Target (an ATPase from Gammaproteobacteria, possibly one domain of it): MNNVMLDIETVGSGSNAAIVSIGAVFFDPLNGKLGDTFYAVINLKSAAYYGEIDAGTVMWWMKQSEEARAVFNDDKAVSLKDALTEFTTFMAKVPEFKNRYVWGNGCTFDNVIVGNAFKKARISQPWPYSGDRDVRTIVDLGRNILGTDPKYTMKREGVAHNALDDAIHQAKYVSEIYSQLKQPFVEVKA

Starting minibinder: GNEEDSEFLAKFSKKELKQKIKIVEEMREGVVERHGLSRTDPTVKRTYDALDEVLEELYRQLRKK

Modelled complex:
């Protein structure tokens, strides 16, 4: 199992946005199996130290539910450097660096922001750029080729805007689209 | 806009506003620590000013309670 679904929560909106949580789950899109999970909360001082904050995003958080904002009061919050070091250990469950695939929704958001965080922390990024995968492209294939949209039709579990719960949901609906792509084409009946 | 945000924030209790203020103040503390390492970084000033704008609105709402 060498595919990781990555999801992050930020208090900024650009490529250098301050990260407040990282959620990830190993998955196999070919069989829909979920594997090990990763969840880290980054303390607000560390997040603001290493990343950019945007007032609109902060105000958006102030408007969310108390449950969604629980990330800002988490007693288990760690520094960005510690979170990225732990994430590196998590990715090392795939021994061969070249075989590590990281999915983002889109990867121009999640993967770029986390990659920039690794650079700022002066820690080597634990996956190759050729390993980037994009949830949005698979969703587009599902909609336009298969006529299916499990992103919206599949029941979401857990807390909305929780990085791990969102990563798990994304892994499930990507795997559903893969499952349908593997099936022979069938005649559509009225 | 900002007027819509002000009306939304007015709905929160004194206790809720204090909790939100603490969150934003903690963010600002991190920005101040970064600024101590780089006095010429204009993004530090922009970020500090943006957080101050959010805090000023929260303080205004708290004072009305």
């Amino acid at each position: 199992m060498n595919n990781v679904m990555l999801d992050i929560e930020t208090v900024g909106s650009g490529s250098n946005a301050a990260i407040v949580s990282i959620g990830a789950v190993f998955f196999d899109p070919l069989n829909g199996k979920l594997g090990d999970t990763f969840y880290a909360v980054i303390n607000l001082k560390s997040a603001a130290y290493y990343g950019e904050i945007d007032a609109g995003t902060v105000m958006w958080w102030m408007k969310q539910s108390e449950e969604a904002r629980a990330v800002f009061n988490d007693d288990k919050a760690v520094s960005l450097k510690d979170a990225l070091t732990e994430f590196t250990t998590f990715m090392a469950k795939v021994p061969e660096f070249k075989n590590r695939y990281v999915w983002g929704n889109g990867c121009t958001f999640d993967n770029v922001i986390v990659g920039n965080a690794f650079k700022k922390a002066r820690i080597s990024q634990p996956w190759p750029y050729s390993g980037d995968r994009d949830v949005r492209t698979i969703v587009d294939l599902g909609r336009n080729i298969l006529g299916t949209d499990p992103k919206y039709t599949m029941k979401r579990e857990g807390v909305a805007h929780n990085a791990l719960d969102d990563a798990i949901h994304q892994a499930k609906y990507v795997s559903e689209i893969y499952s349908q792509l593997k099936q022979p084409f069938v005649e559509v009946k009225a | 806009g900002n007027e819509e945000d002000s009306e939304f924030l007015a709905k929160f209790s004194k206790k809720e506003l204090k909790q939100k203020i603490k969150i934003v103040e903690e963010m600002r503390e991190g920005v101040v620590e970064r600024h101590g390492l780089s006095r010429t970084d204009p993004t530090v000033k922009r970020t500090y000013d943006a957080l101050d704008e959010v805090l000023e609105e929260l303080y205004r709402q708290l004072r009305k309670k």

The binder's three helices meet a site with a greasy core, including target V11, L44, I53, V58, M59, M62 and F72, bordered by Y49 and the charged K45, E52, K63 and R69. Every structure and verdict here comes from computation, with no affinity measured. All swaps are in the binder, and each mutant is compared with the parent sequence, the best design so far.

What does M27Y/L37T/T43N do?

Result: It scores below the parent sequence. Binder M27 normally nestles against target V11, L44 and I53, while L37 touches target Y49 and T43 meets target E52. A polar hydroxyl may suit the greasy patch poorly, but the mutant cannot be placed reliably, and no swap can be singled out.

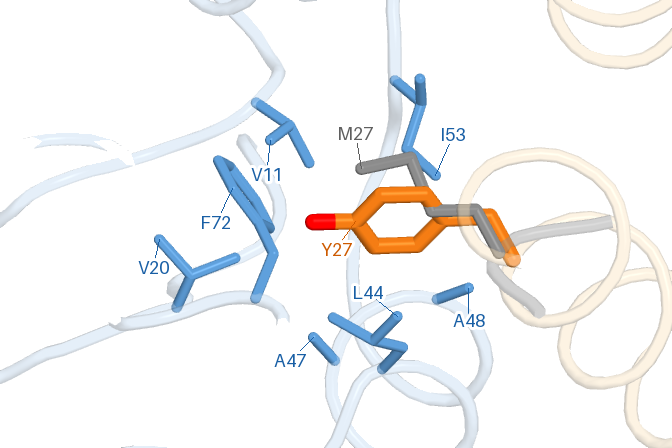
M27Y near target V11, L44, I53 and F72, with the old side chain gray, the new one orange and target residues blue. In every panel, a dashed line is a polar contact in that particular model; some don't hold up in repeat predictions, and the text doesn't count them.

How does G30K fare?

Result: It is predicted to bind far worse. Binder G30, on helix 2, just grazes target K45, A48 and Y49. The mutant's position is uncertain, but a long, positive side chain plausibly lacks room where the helix runs so close to the target.

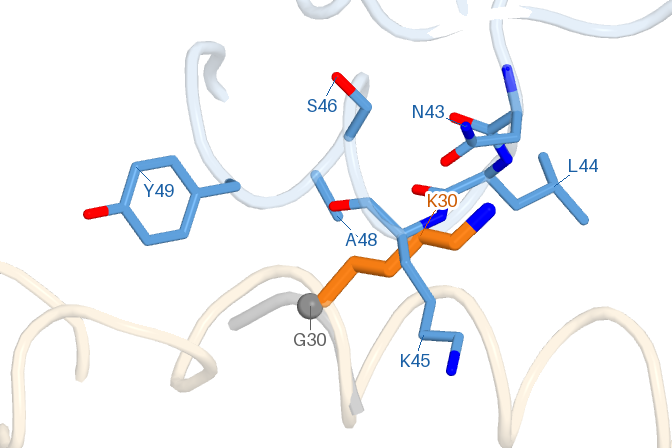
G30K laid onto the earlier design's pose, beside target K45, A48 and Y49.

What about M27Q/E29F/A50I?

Result: The combination is predicted to be neutral, although the binder docks differently. Binder Q27 lies against target E52 and I53, and F29 gives up the glutamate's salt bridge to target K45. Binder I50 reaches target L44 and K45, whereas the alanine only brushed A55. The parent sequence stays.

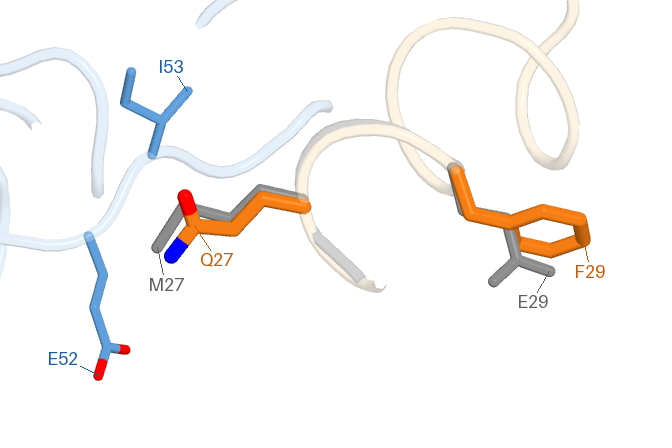
M27Q/E29F near target E52 and I53, with the old binder laid onto the new pose.

What happens with T47Q, on helix 3?

Result: The mutant scores far above the parent sequence and replaces it. The threonine rested on target I53, while the glutamine lies against target E52, and binder R34 loses its hydrogen bond to the backbone of target Y49. A longer, uncharged polar side chain may suit this acidic loop, though the contacts hardly account for so large a gain.

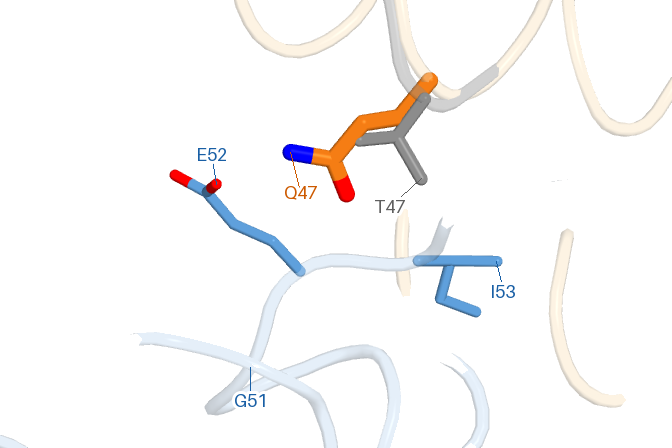
T47Q beside target G51, E52 and I53.

Does E29W change the prediction?

Result: Yes, it is predicted to be strongly deleterious. The tryptophan touches target K45 as the glutamate did, and binder E33 loses its own contact with that lysine. Binder M27 and A50 gain contacts with target F72 and A55, respectively. The ring may be awkwardly bulky here, but the contacts offer no clear explanation.

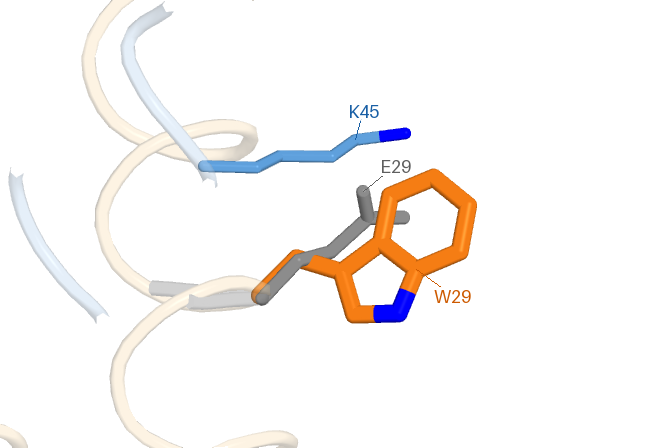
E29W next to target K45.

How does K20L/M27F/E29T compare?

Result: It is predicted to bind worse. Binder F27 reaches further into the core, adding target V20 and F72 while losing V58, and T29 still touches target K45. Binder L20 stays against target M62 but loses the lysine's hydrogen bond to its backbone. Binder E26 and E33 also let go of target K45 and Y49, respectively, so these losses may outweigh the deeper packing.

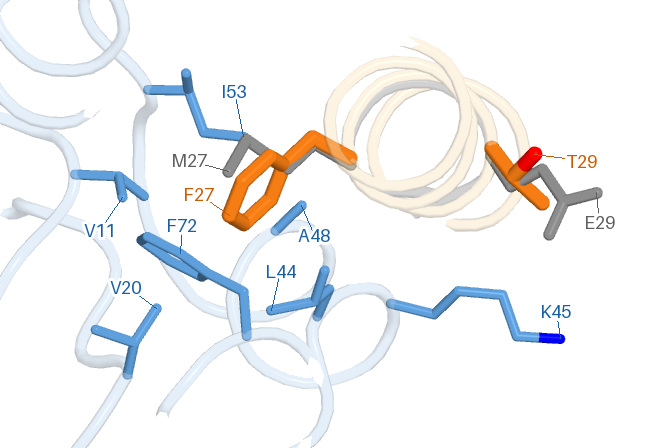
M27F/E29T among target V11, V20, L44, K45, I53 and F72.

What is the effect of Q47E?

Result: The mutant scores far below the parent sequence. Glutamate is nearly the same shape as glutamine, still touches target E52 and even makes a hydrogen bond to the backbone of target I53. But it puts a negative charge beside E52, making repulsion the likely cause.

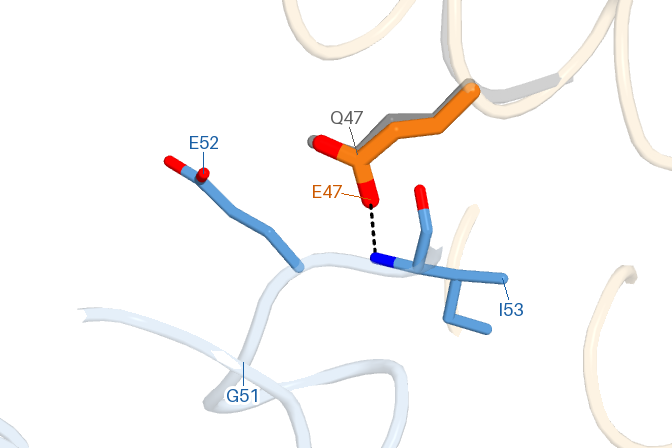
Q47E alongside target G51, E52 and I53.

Where does K11N/F12L/I23F land?

Result: It is predicted to bind better and becomes the parent sequence. Binder F23 keeps the isoleucine's contacts with target L44 and F72 and adds W61 and M62, as an aromatic ring filling a greasy hollow might. Binder F8 also gains target M62, while V54 loses target M59. Neither N11 nor L12 in the binder holds a steady contact, so F23 is the likeliest contributor, though it is not tested alone.

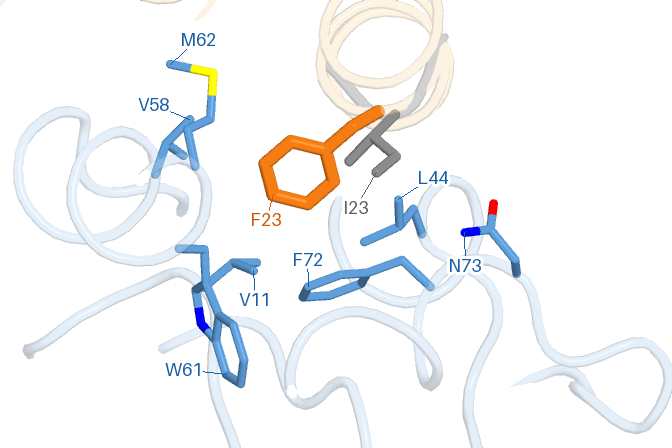
I23F amid target L44, W61, M62 and F72.

What comes of D5Q/F8M/F23M?

Result: These swaps are predicted to be deleterious together. On helix 1, Q5 keeps target M59 but loses the aspartate's salt bridge to target K63, while M8 preserves the contacts with target M62 and K63. Binder M23 no longer reaches target W61 or M62. Either loss could matter.

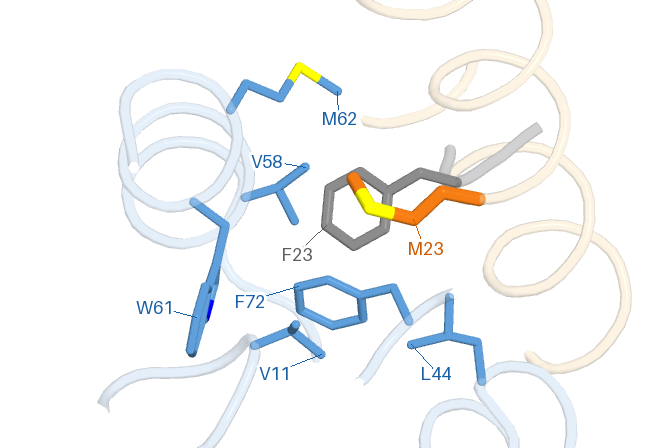
F23M with target L44, W61, M62 and F72.

How does K20N/E29T/L51F perform?

Result: It scores below the parent sequence, and the binder shifts. Binder N20 trades a hydrogen bond to the backbone of target M62 for one to target R69, removing a pairing of like charges. Binder F51 adds target V58 to its contact with I53, and T29 leaves target K45. Meanwhile binder F23 and E26 both slip off target L44, which may cancel the local gains.

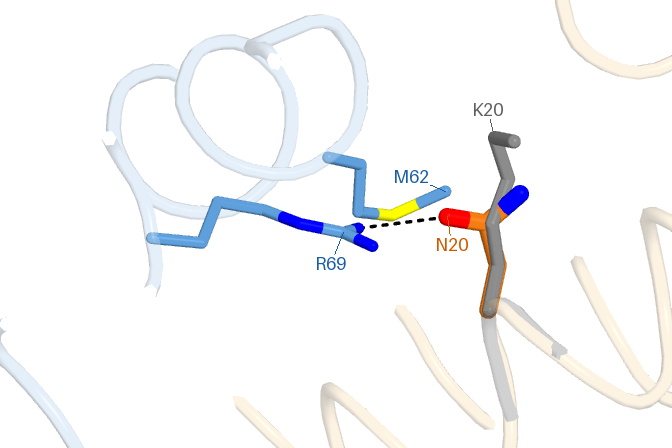
K20N near target M62 and R69, with the old binder laid onto the new pose.

Does V32K, on helix 2, make a difference?

Result: It is predicted to be beneficial and is carried forward. Neither side chain makes steady contact with the target, so the interface does not explain the gain. Lysine generally suits an exposed helix better than valine, which might help indirectly.

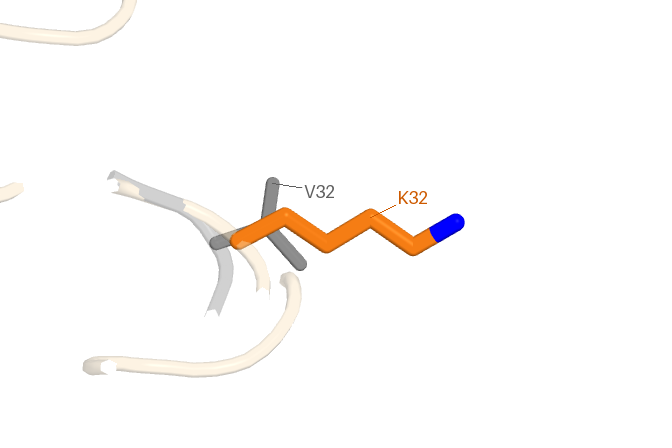
V32K, with no target residue close enough to be drawn.

What does F8L/L51F/K65Q do?

Result: It is predicted to bind much worse, and no reliable docking emerges. In the parent sequence, F8 covers target M62 and K63, L51 sits on target I53, and K65 has no steady partner. Shrinking one interface side chain while enlarging another may spoil the fit, but the cause is unresolved.

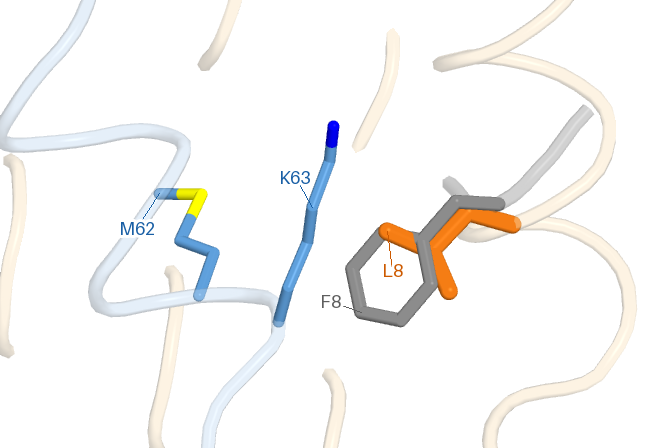
F8L by target M62 and K63.

And E29I/L37D/V54I?

Result: This mutant scores above the parent sequence and takes its place. Binder V54 only skimmed target M62, whereas I54, larger by a methylene group, rests against target V58 and M59. Binder I29 keeps the contact with target K45, and position 37 has no steady contact before or after. Snugger packing on helix 3 is a plausible reason, though the swaps share the credit.

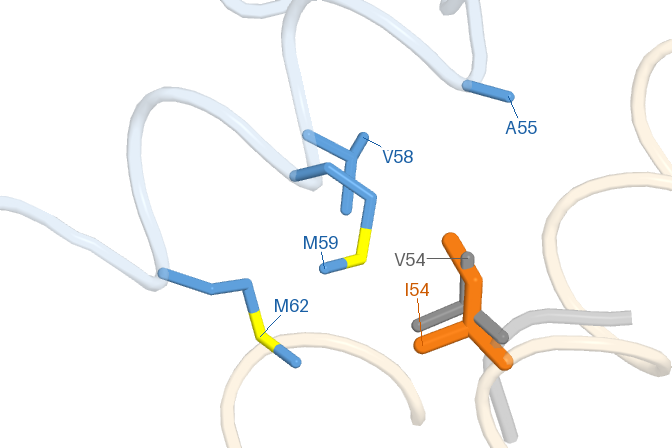
V54I facing target A55, V58, M59 and M62.

What happens with F23A/E26Q/R34E?

Result: The set is predicted to be strongly deleterious. Binder F23 had contacted target V11, L44, W61, M62 and F72, but alanine scarcely reaches L44. Binder Q26 loses the glutamate's salt bridge to target K45. Binder E34 gains a hydrogen bond to target Y49 and a salt bridge to target K120, apparently too little to compensate.

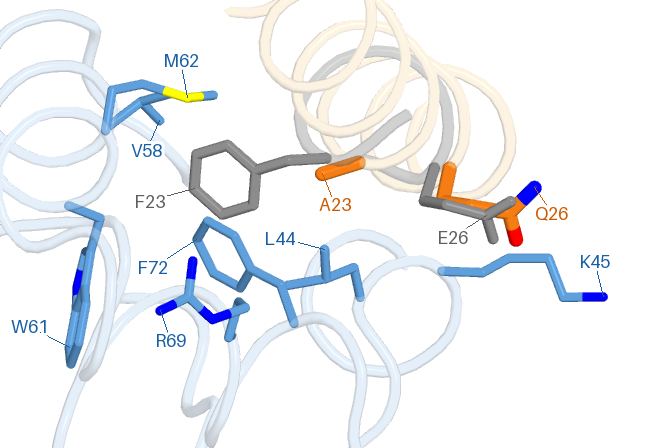
F23A/E26Q near target L44, K45, W61, M62 and F72.

How does V31I/Q47L/I54L fare?

Result: It scores far below the parent sequence and adopts a different pose. In the parent sequence, Q47 touches target E52 and makes a hydrogen bond to the backbone of target I53. Leucine's side chain cannot form such a bond, and instead lies against target I53 and V58. Binder L54 moves from target V58 and M59 to A48 and Y49, and I31 meets target A55. Losing a polar anchor may contribute to the rearrangement.

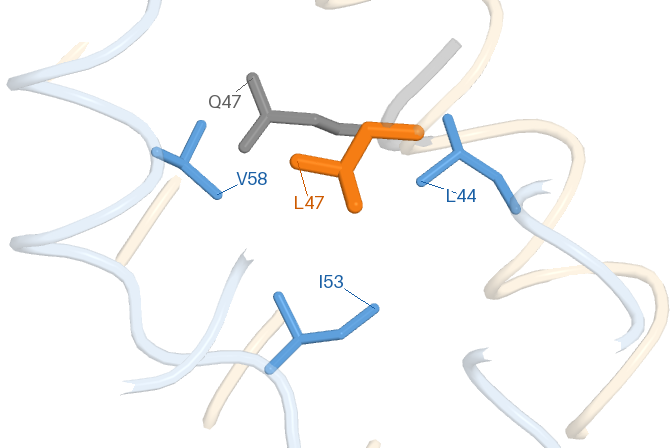
Q47L near target L44, I53 and V58, with the old binder laid onto the new pose.

What about L9M/K20M/F23W?

Result: It scores about level with the parent sequence, which is retained. Binder M9 keeps target M59, and M20 touches target M62 and R69 without the lysine's like charge. Binder W23 makes hydrogen bonds to target N73 and the backbone of F72, but gives up target V11, W61 and M62. Gains and losses appear to balance.

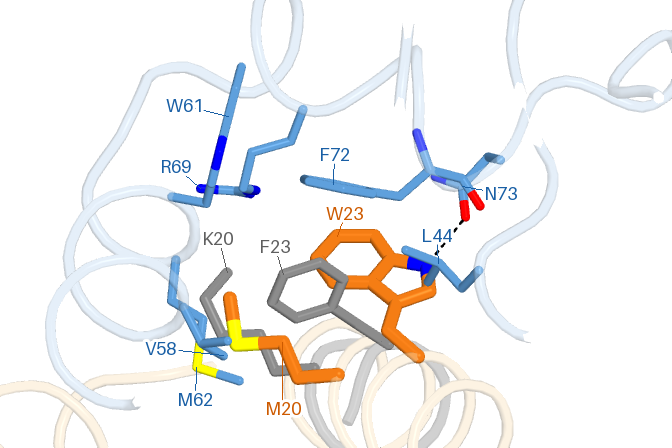
F23W/K20M among target L44, M62, R69, F72 and N73.

The best design overall carries K11N/F12L/I23F/E29I/V32K/L37D/T47Q/V54I. It has a confidently modelled interface and is predicted to bind far better than the starting design.

Final sequence: GNEEDSEFLANLSKKELKQKIKFVEEMRIGVKERHGDSRTDPTVKRQYDALDEILEELYRQLRKK

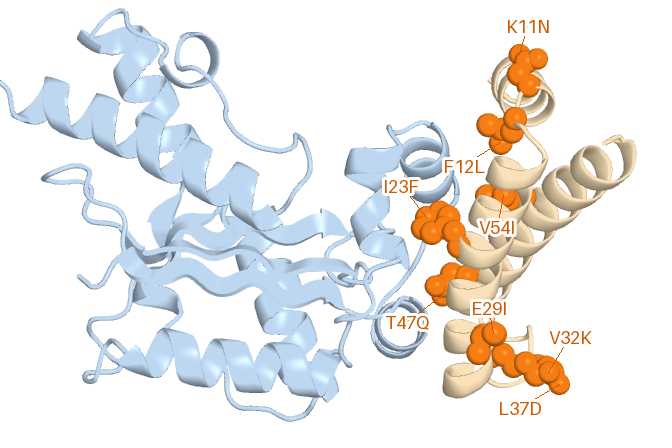
The final complex, with the target pale blue, the binder pale orange and side chains that differ from the start as orange spheres.

So what does this target want? The predictions favor a hydrophobic center: an aromatic ring at binder position 23 against target L44, W61, M62 and F72, with binder M27, L51 and I54 covering target I53, V58 and M59. On helix 1, F8 and L9 extend that cover over target M62 and M59. Most of these preferences rest on combined swaps and remain tentative.

At the rim, the clearest predicted preference is for uncharged, polar glutamine at binder position 47, beside target E52 and the I53 backbone. The best design also keeps salt bridges from binder D5 to target K63 and from binder E26 to target K45, with binder E33 and R34 against target Y49, and it carries lysine at position 32, away from the interface. The predictions argue against a negative charge at binder position 47, tryptophan at 29, lysine in place of the close-fitting G30 and, less directly, shrinking F23.